Nanobody edits against a Dabb family protein from Oceanispirochaeta

The nanobody covered a helical face of its target, a Dabb family protein from Oceanispirochaeta, and reached onto a neighbouring strand. All structures, and all verdicts on binding, came from computation rather than measurement.

Target sequence: MIKHVVMWTLKDKTKAEELKKAIDSMKGKISSLTDIECGINYNENADCDLVLISMHKTRQDLDAYQVDPIHKEVGVLIGGSVSSRHAVDFEY

Starting nanobody: EVQLLESGGGLVQPGGSLRLSCAASGRTFSTYLMGWFRQAPGKGREFVATISENSGFTYYGDSVKGRFTISRDNSKNTAYLQMNSLRAEDTAVYYCAAIGNYRGGDNIEELFNYWGQGTQVTVSS

In silico complex, binder last:
């Protein structure tokens, strides 16, 4: 099993709910995506504003998720809204 | 593995229109999300527009929303940018770009893996 964790800072923090809705909308629509969760930071002293946690059965499924057309569309919306990105992928 | 070539740039008066084309070769065009960027003299590259593989999703930069329209014809391996109501500030080199392999990034520009050489658009009286 693979977890893919991405944290972003937003150019405009008021967009967080919109981006969360876009991320949540992928759940159940991509066969290589086992599950997905999006959180909005509540702590004003934290480094990042938004987190995505996705789960995949295999490393190959994570790769397939990354090139899925639905993911690319959401990726463009996120890319237009963020000023930094940090990611980690791990087996569990 | 896709090569991109822009055309259709030129000199146009304020308020005028121009249509840019981006011809793709090398791989199946229908598998790429296509986009347009521009770079004015002395400035960084600015996102203009993007269109999904099946044309079901479009997204525009704030400065061009309502004036520019991105489209594609997968049978001709070509993406288009229709530019209406042109202003002096639209003067730039316009680049076609594509997303094949998504890796994420700190900004929208870093999402695009493939780039054309650019075509000059000059809006001047």
């Amino acid at each position: 099993m693979i977890k893919h964790v991405v944290m972003w800072t937003l150019k405009d923090k008021t967009k967080a709910e919109e981006l969360k809705k876009a991320i949540d909308s992928m759940k159940g629509k991509i066969s290589s995506l086992t599950d997905i969760e999006c959180g909005i930071n509540y702590n004003e002293n934290a480094d990042c504003d938004l987190v995505l946690i996705s789960m995949h059965k295999t490393r190959q499924d994570l790769d397939a998720y990354q090139v899925d057309p639905i993911h690319k569309e959401v990726g463009v919306l996120i890319g237009g809204s963020v000023s930094s990105r940090h990611a980690v992928d791990f087996e569990y | 593995e896709v090569q991109l070539l822009e055309s259709g740039g030129g000199l146009v008066q304020p308020g005028g229109s121009l249509r840019l084309s981006c011809a793709a070769s090398g791989r199946t065009f229908s598998t790429y999300l296509m986009g347009w960027f521009r770079q004015a003299p002395g400035k960084g590259r600015e996102f203009v527009a993007t269109i999904s593989e099946n044309s079901g999703f479009t997204y525009y930069g704030d400065s061009v929303k309502g004036r520019f329209t991105i489209s594609r014809d997968n049978s001709k391996n070509t993406a288009y940018l229709q530019m209406n109501s042109l202003r002096a500030e639209d003067t730039a080199v316009y680049y076609c770009a594509a997303i094949g392999n998504y890796r994420g990034g700190d900004n929208i520009e870093e999402l695009f893996n493939y780039w054309g050489q650019g075509t000059q658009v000059t809006v001047s009286s």

Numbering is sequential along each chain, not by an antibody scheme, and every edit was in the nanobody. Initially, its CDR1 and CDR2 loops lay against target Pro69, Lys72, Glu73, Val76 and Leu77, while CDR3 stretched from target Gln66 to Arg85. This design was the first working design, the reference for each mutant until replaced.

1. Leu33→Arg changed a CDR1 residue that rested on target Lys72 and Val76. The mutant was predicted to bind far more weakly and was dropped. No reliable complex emerged, probably because a positive charge suited neither the greasy valine nor the like-charged lysine.

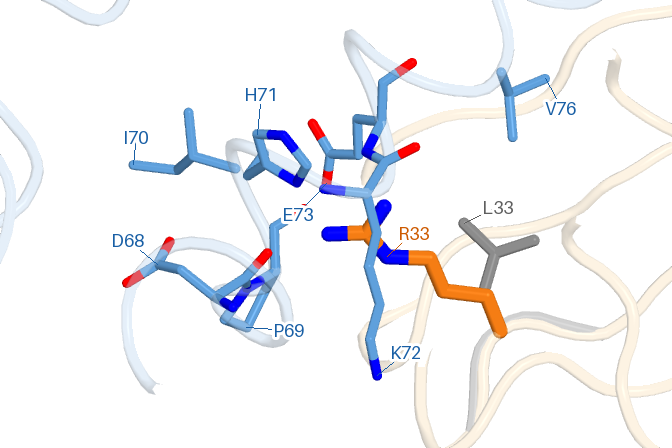
Leu33→Arg near target Lys72, Glu73 and Val76, with the old side chain gray, the new one orange and target residues blue. Here and below, any dashes link polar atoms that lie close in one sampled model; the text counts only contacts that most of the models share.

2. Ile108→Arg/Leu111→Phe altered two CDR3 residues. Ile108 lay over target Gly79 and Gly80, with a backbone hydrogen bond to Gly79, and Leu111 touched target Val76. The pair scored far below the working design. Its placement was uncertain; either the charge or the bulkier ring could have disturbed this close fit.

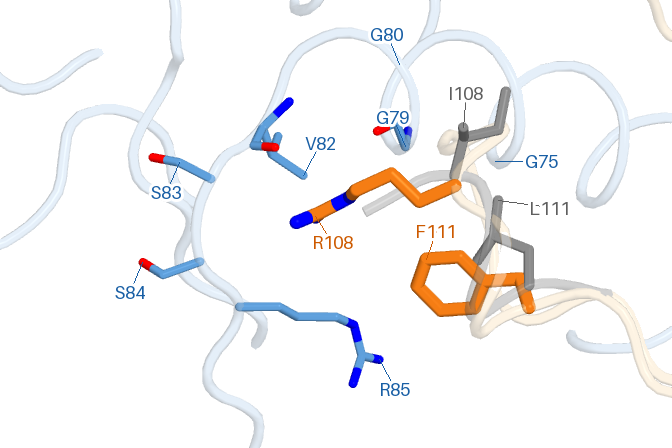
Ile108→Arg/Leu111→Phe near target Gly79, Gly80 and Arg85.

3. Leu111→Pro replaced only the leucine against target Val76. By the model, this mutant was much less likely to bind. It had no dependable pose, perhaps because proline shortened the hydrophobic reach and constrained the loop's backbone.

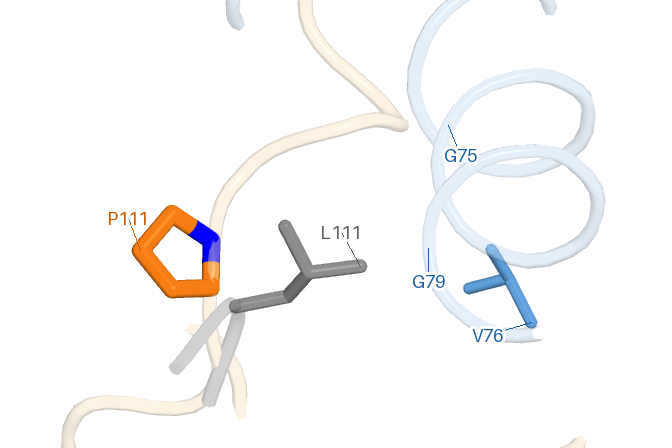
Leu111→Pro near target Gly75, Val76 and Gly79.

4. Glu53→Leu/Phe57→Trp changed CDR2, where Glu53 touched target Pro69 and formed a salt bridge with Lys72, and Phe57 covered target Glu73, Val76 and Leu77. The edits were predicted to weaken binding sharply. No convincing complex formed. Losing the salt bridge was a plausible cause, though the edits were not separated.

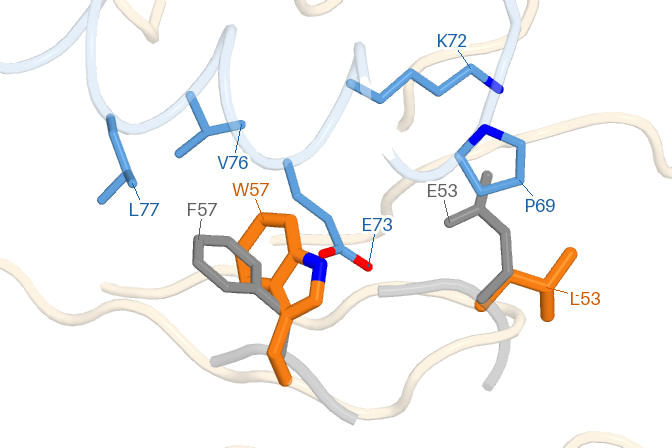
Glu53→Leu/Phe57→Trp near target Pro69, Lys72, Glu73 and Leu77.

5. Ile99→Met exchanged a CDR3 residue lying against target Lys72. The mutant scored above the working design and replaced it. Methionine touched the same lysine, so the contacts did not explain the gain; a chain without branching near the backbone may have fitted more easily.

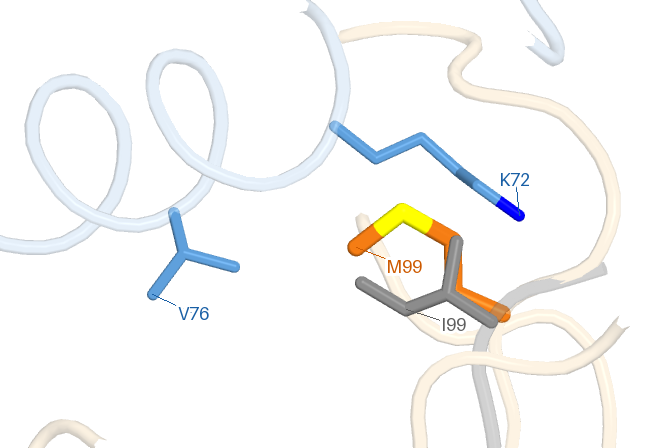
Ile99→Met beside target Lys72 and Val76.

6. Glu53→Ile/Tyr102→Phe removed the acid paired with target Lys72 and the hydroxyl of a CDR3 tyrosine. That tyrosine contacted target Gln66, His71 and Gly75, and shared a backbone hydrogen bond with Gln66. Predicted binding was far weaker, and the nanobody could not be placed reliably. As in mutant 4, suspicion fell on the lost salt bridge, without proof.

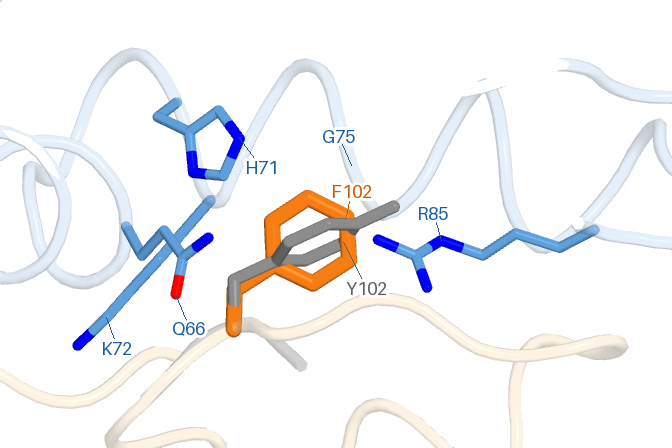
The Tyr102→Phe edit near target Gln66, His71 and Gly75.

7. Phe112→Tyr added a hydroxyl to a CDR3 residue with no consistent target contact. The mutant scored about level with the working design and was not kept. The tyrosine only grazed target Val76, apparently too peripheral to matter.

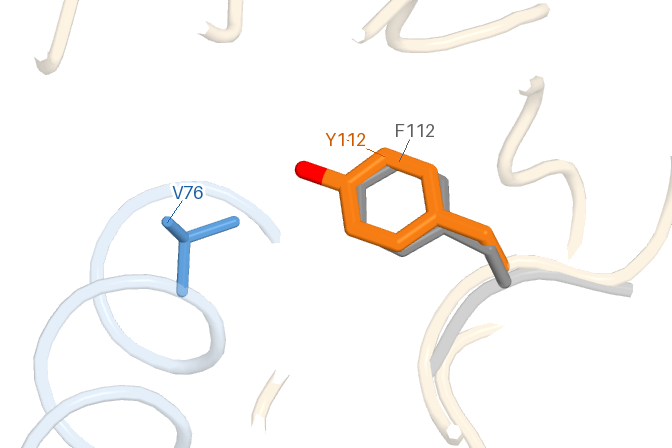
Phe112→Tyr near target Val76.

8. Met99→Leu/Asp106→Thr changed the methionine on target Lys72 and a CDR3 aspartate that touched target Ser84 and hydrogen-bonded to the Arg85 backbone. The pair was predicted to strengthen binding and was carried forward. Leu99 kept the Lys72 contact and added a hydrogen bond through its backbone, while Thr106 lost the Arg85 bond but lay against Ser83 and Ser84. Nanobody Asn107 gained a backbone bond with target Gly79 and Leu111 regained Val76, whereas Thr50 lost Val76 and Ile108 stopped pressing on Gly79. The loop seemed to have resettled, and neither edit could be credited alone.

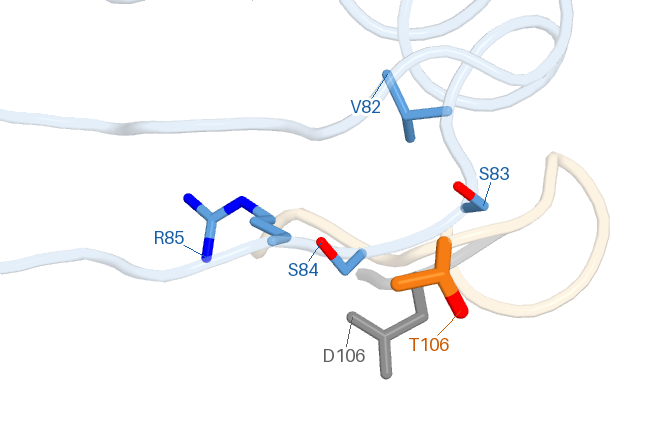
The Asp106→Thr edit beside target Ser83, Ser84 and Arg85.

9. Ser52→Gln/Gly105→Asp enlarged a CDR2 serine against target Glu73 and a CDR3 glycine that brushed target Gly79, Val82 and Arg85. The mutant was much less likely to bind, by the model. It found no trustworthy pose, and either site may have lacked room.

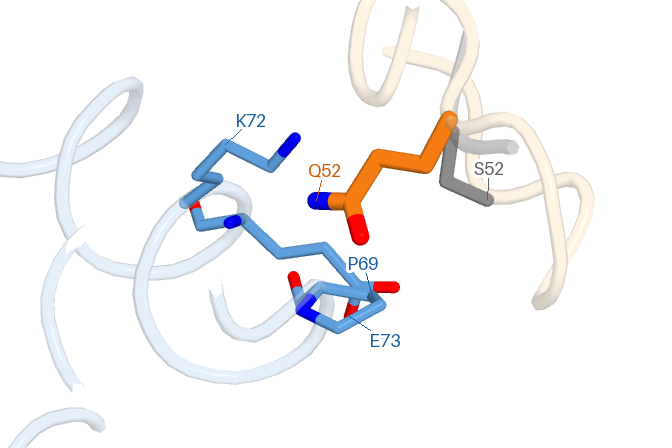
The Ser52→Gln edit near target Pro69, Lys72 and Glu73.

10. Ser52→Arg/Gly100→Ala changed the same serine and a CDR3 glycine whose backbone hydrogen-bonded to target Lys72. This mutant scored far below the working design, with no reliable placement. Arginine might have paired with target Glu73, but both mutants with a longer residue 52 fared badly, suggesting crowding. Each also carried a second edit.

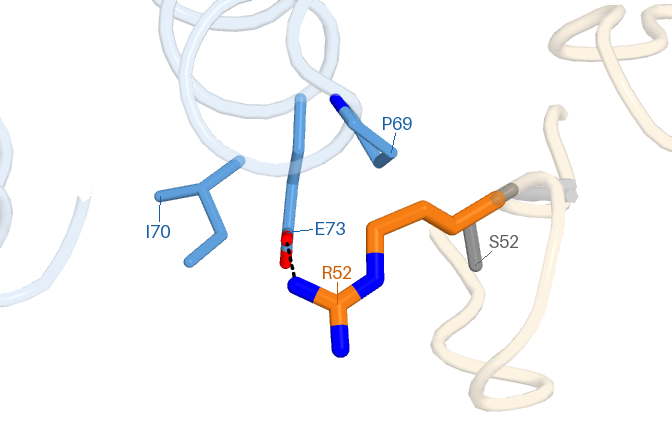
The Ser52→Arg edit near target Pro69, Ile70 and Glu73.

11. Gly104→Glu put an acid at a CDR3 position that only skimmed target Arg85. It was predicted to bind much more weakly. A salt bridge with Arg85 did form, but Leu99 and Tyr102 lost their backbone bonds to target Lys72 and Gln66, and Asn101 left target Val67. The loop's shape may have depended on glycine.

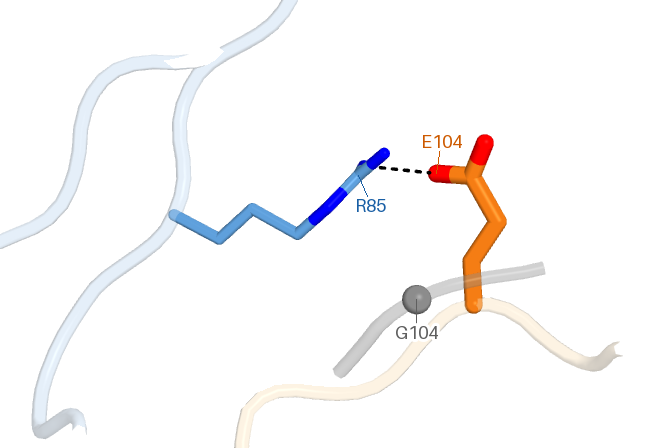
Gly104→Glu beside target Arg85.

12. Phe57→Trp/Asn101→Arg enlarged the CDR2 ring, then touching target Glu73 and Leu77, and a CDR3 residue against target Val67. The mutant was more likely to bind, by the model, and became the working design. Trp57 spanned Val76 as well. Arg101 kept Val67 and reached target Asp63, forming a salt bridge and a hydrogen bond to its backbone. Either edit could have helped, and tolerance of tryptophan here pointed further toward Glu53→Leu as the trouble in mutant 4.

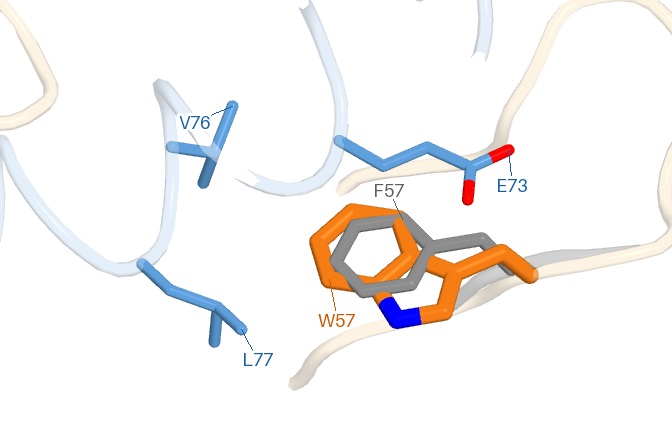
The Phe57→Trp edit beside target Glu73, Val76 and Leu77.

13. Gly104→Ile placed a hydrophobic side chain on the glycine at the edge of target Arg85. It scored far below the working design. Ile104 leaned on Arg85 and Arg101 added target Gln66, so the contacts did not explain the drop. With two unlike replacements both costly, glycine's backbone freedom was the likeliest requirement.

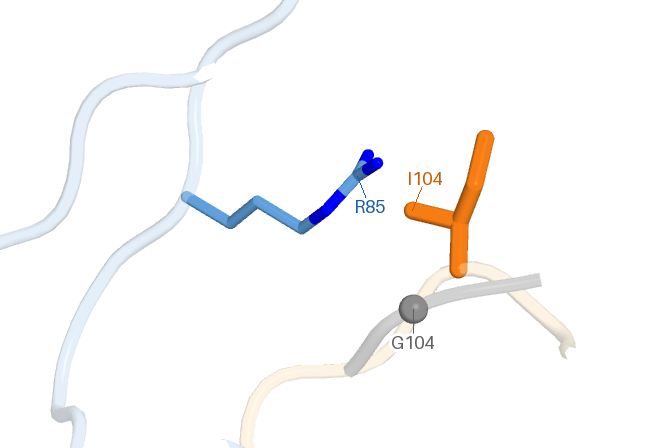
Gly104→Ile beside target Arg85.

14. Leu99→Phe/Tyr102→Ile changed the leucine on target Lys72 and the tyrosine across target Gln66, His71 and Gly75. The edits were predicted to weaken binding and were not kept. Phe99 reached target Val76 but lost its backbone bond to Lys72. Ile102 kept the Gln66 backbone bond and touched His71, Lys72 and Gly75. Nanobody Thr50 and Tyr59 gained Val76 as Leu33 lost it, suggesting that the new ring may have crowded this patch.

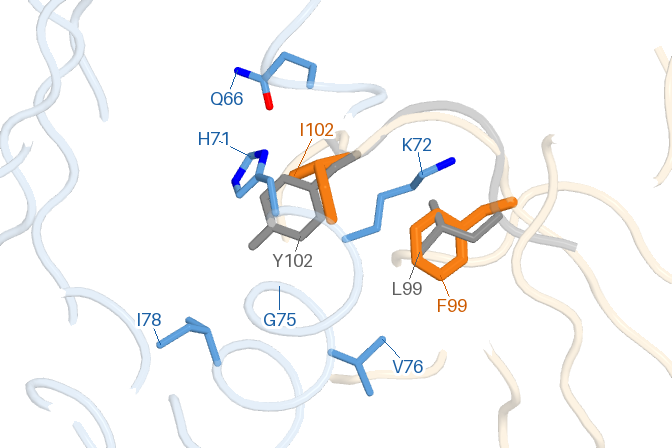
Leu99→Phe/Tyr102→Ile near target Gln66, His71, Lys72 and Val76.

15. Tyr102→Thr put a small polar residue in place of that same tyrosine. The mutant scored below the working design. Threonine added hydrogen bonds to target His71 and the Gln66 backbone but no longer reached Gly75. The new bonds apparently did not repay the loss of the ring's coverage.

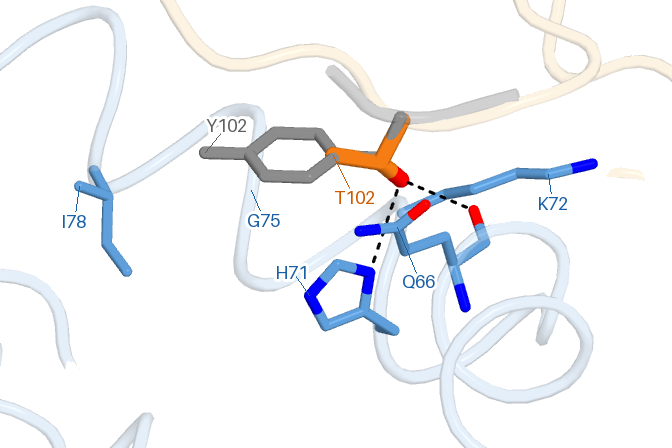
Tyr102→Thr near target Gln66, His71 and Gly75.

16. Gly100→Tyr/Tyr102→Asn changed the glycine bonded to target Lys72 and, again, the tyrosine over target Gln66, His71 and Gly75. The mutant was predicted to bind more tightly and became the working design. Tyr100 kept the Lys72 backbone bond and added packing on target Val67, while Asn102 retained the Gln66 backbone bond and touched His71. Arg101 traded its Asp63 salt bridge for a hydrogen bond to Gln66, Tyr59 regained Val76, and Asn107 lost its Gly79 bond. The new ring may have offset the one removed, but neither edit was tested alone.

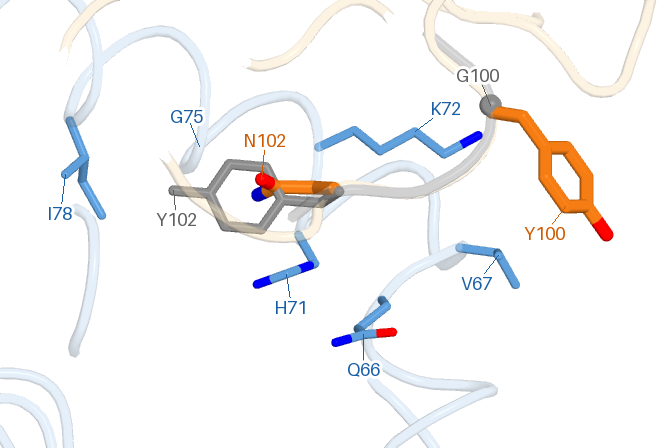
Gly100→Tyr/Tyr102→Asn near target Gln66, Val67, His71 and Lys72.

17. Ile108→Ser shrank the CDR3 residue covering target Val76, Gly79 and Gly80. By the model, the mutant was far less likely to bind, and it was dropped. It had no dependable pose. Glycines leave a helix surface open to close packing, and serine was probably too small and polar to cover it.

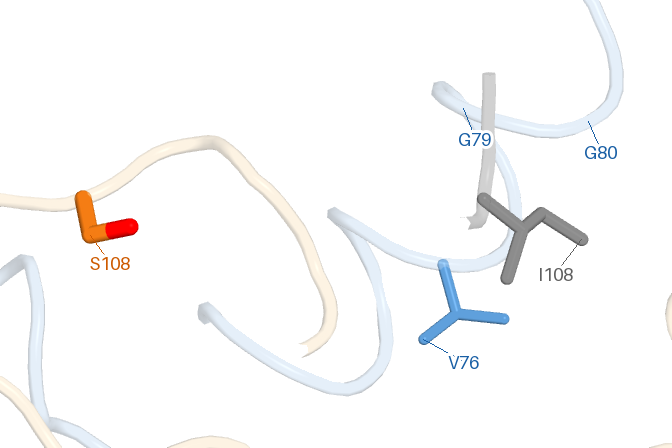
Ile108→Ser near target Val76, Gly79 and Gly80.

Mutant 16 was the best design overall, scoring far above the start with a confidently predicted interface. It carried Phe57→Trp/Ile99→Leu/Gly100→Tyr/Asn101→Arg/Tyr102→Asn/Asp106→Thr.

Final nanobody: EVQLLESGGGLVQPGGSLRLSCAASGRTFSTYLMGWFRQAPGKGREFVATISENSGWTYYGDSVKGRFTISRDNSKNTAYLQMNSLRAEDTAVYYCAALYRNRGGTNIEELFNYWGQGTQVTVSS

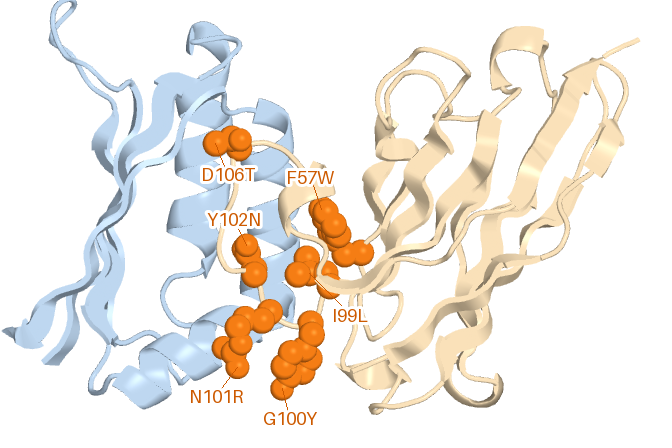
The whole final complex, with the target pale blue, the nanobody pale orange and side chains that differ from the start as orange spheres.

The predictions favored hydrophobic cover for target Val76, Leu77, Gly79 and Gly80, supplied by nanobody Leu33, Trp57, Tyr59, Ile108 and Leu111. Target Lys72 was the polar centre, pairing with Glu53 and bonding to the backbones of nanobody residues 31, 99 and 100; leucine or methionine suited position 99. Toward target Asp63, Gln66, Val67 and His71, the favored combination was aromatic Tyr100, long hydrogen-bonding Arg101 and polar Asn102, with compact Thr106 on the target strand.

The predictions disfavored arginine at nanobody position 33, serine at 108, proline at 111, threonine alone at 102 and either replacement of Gly104. Less certainly, since these edits came in pairs, they argued against removing the acid at 53 or enlarging Ser52. An added salt bridge or hydrogen bond was not enough when existing packing or backbone bonds were lost.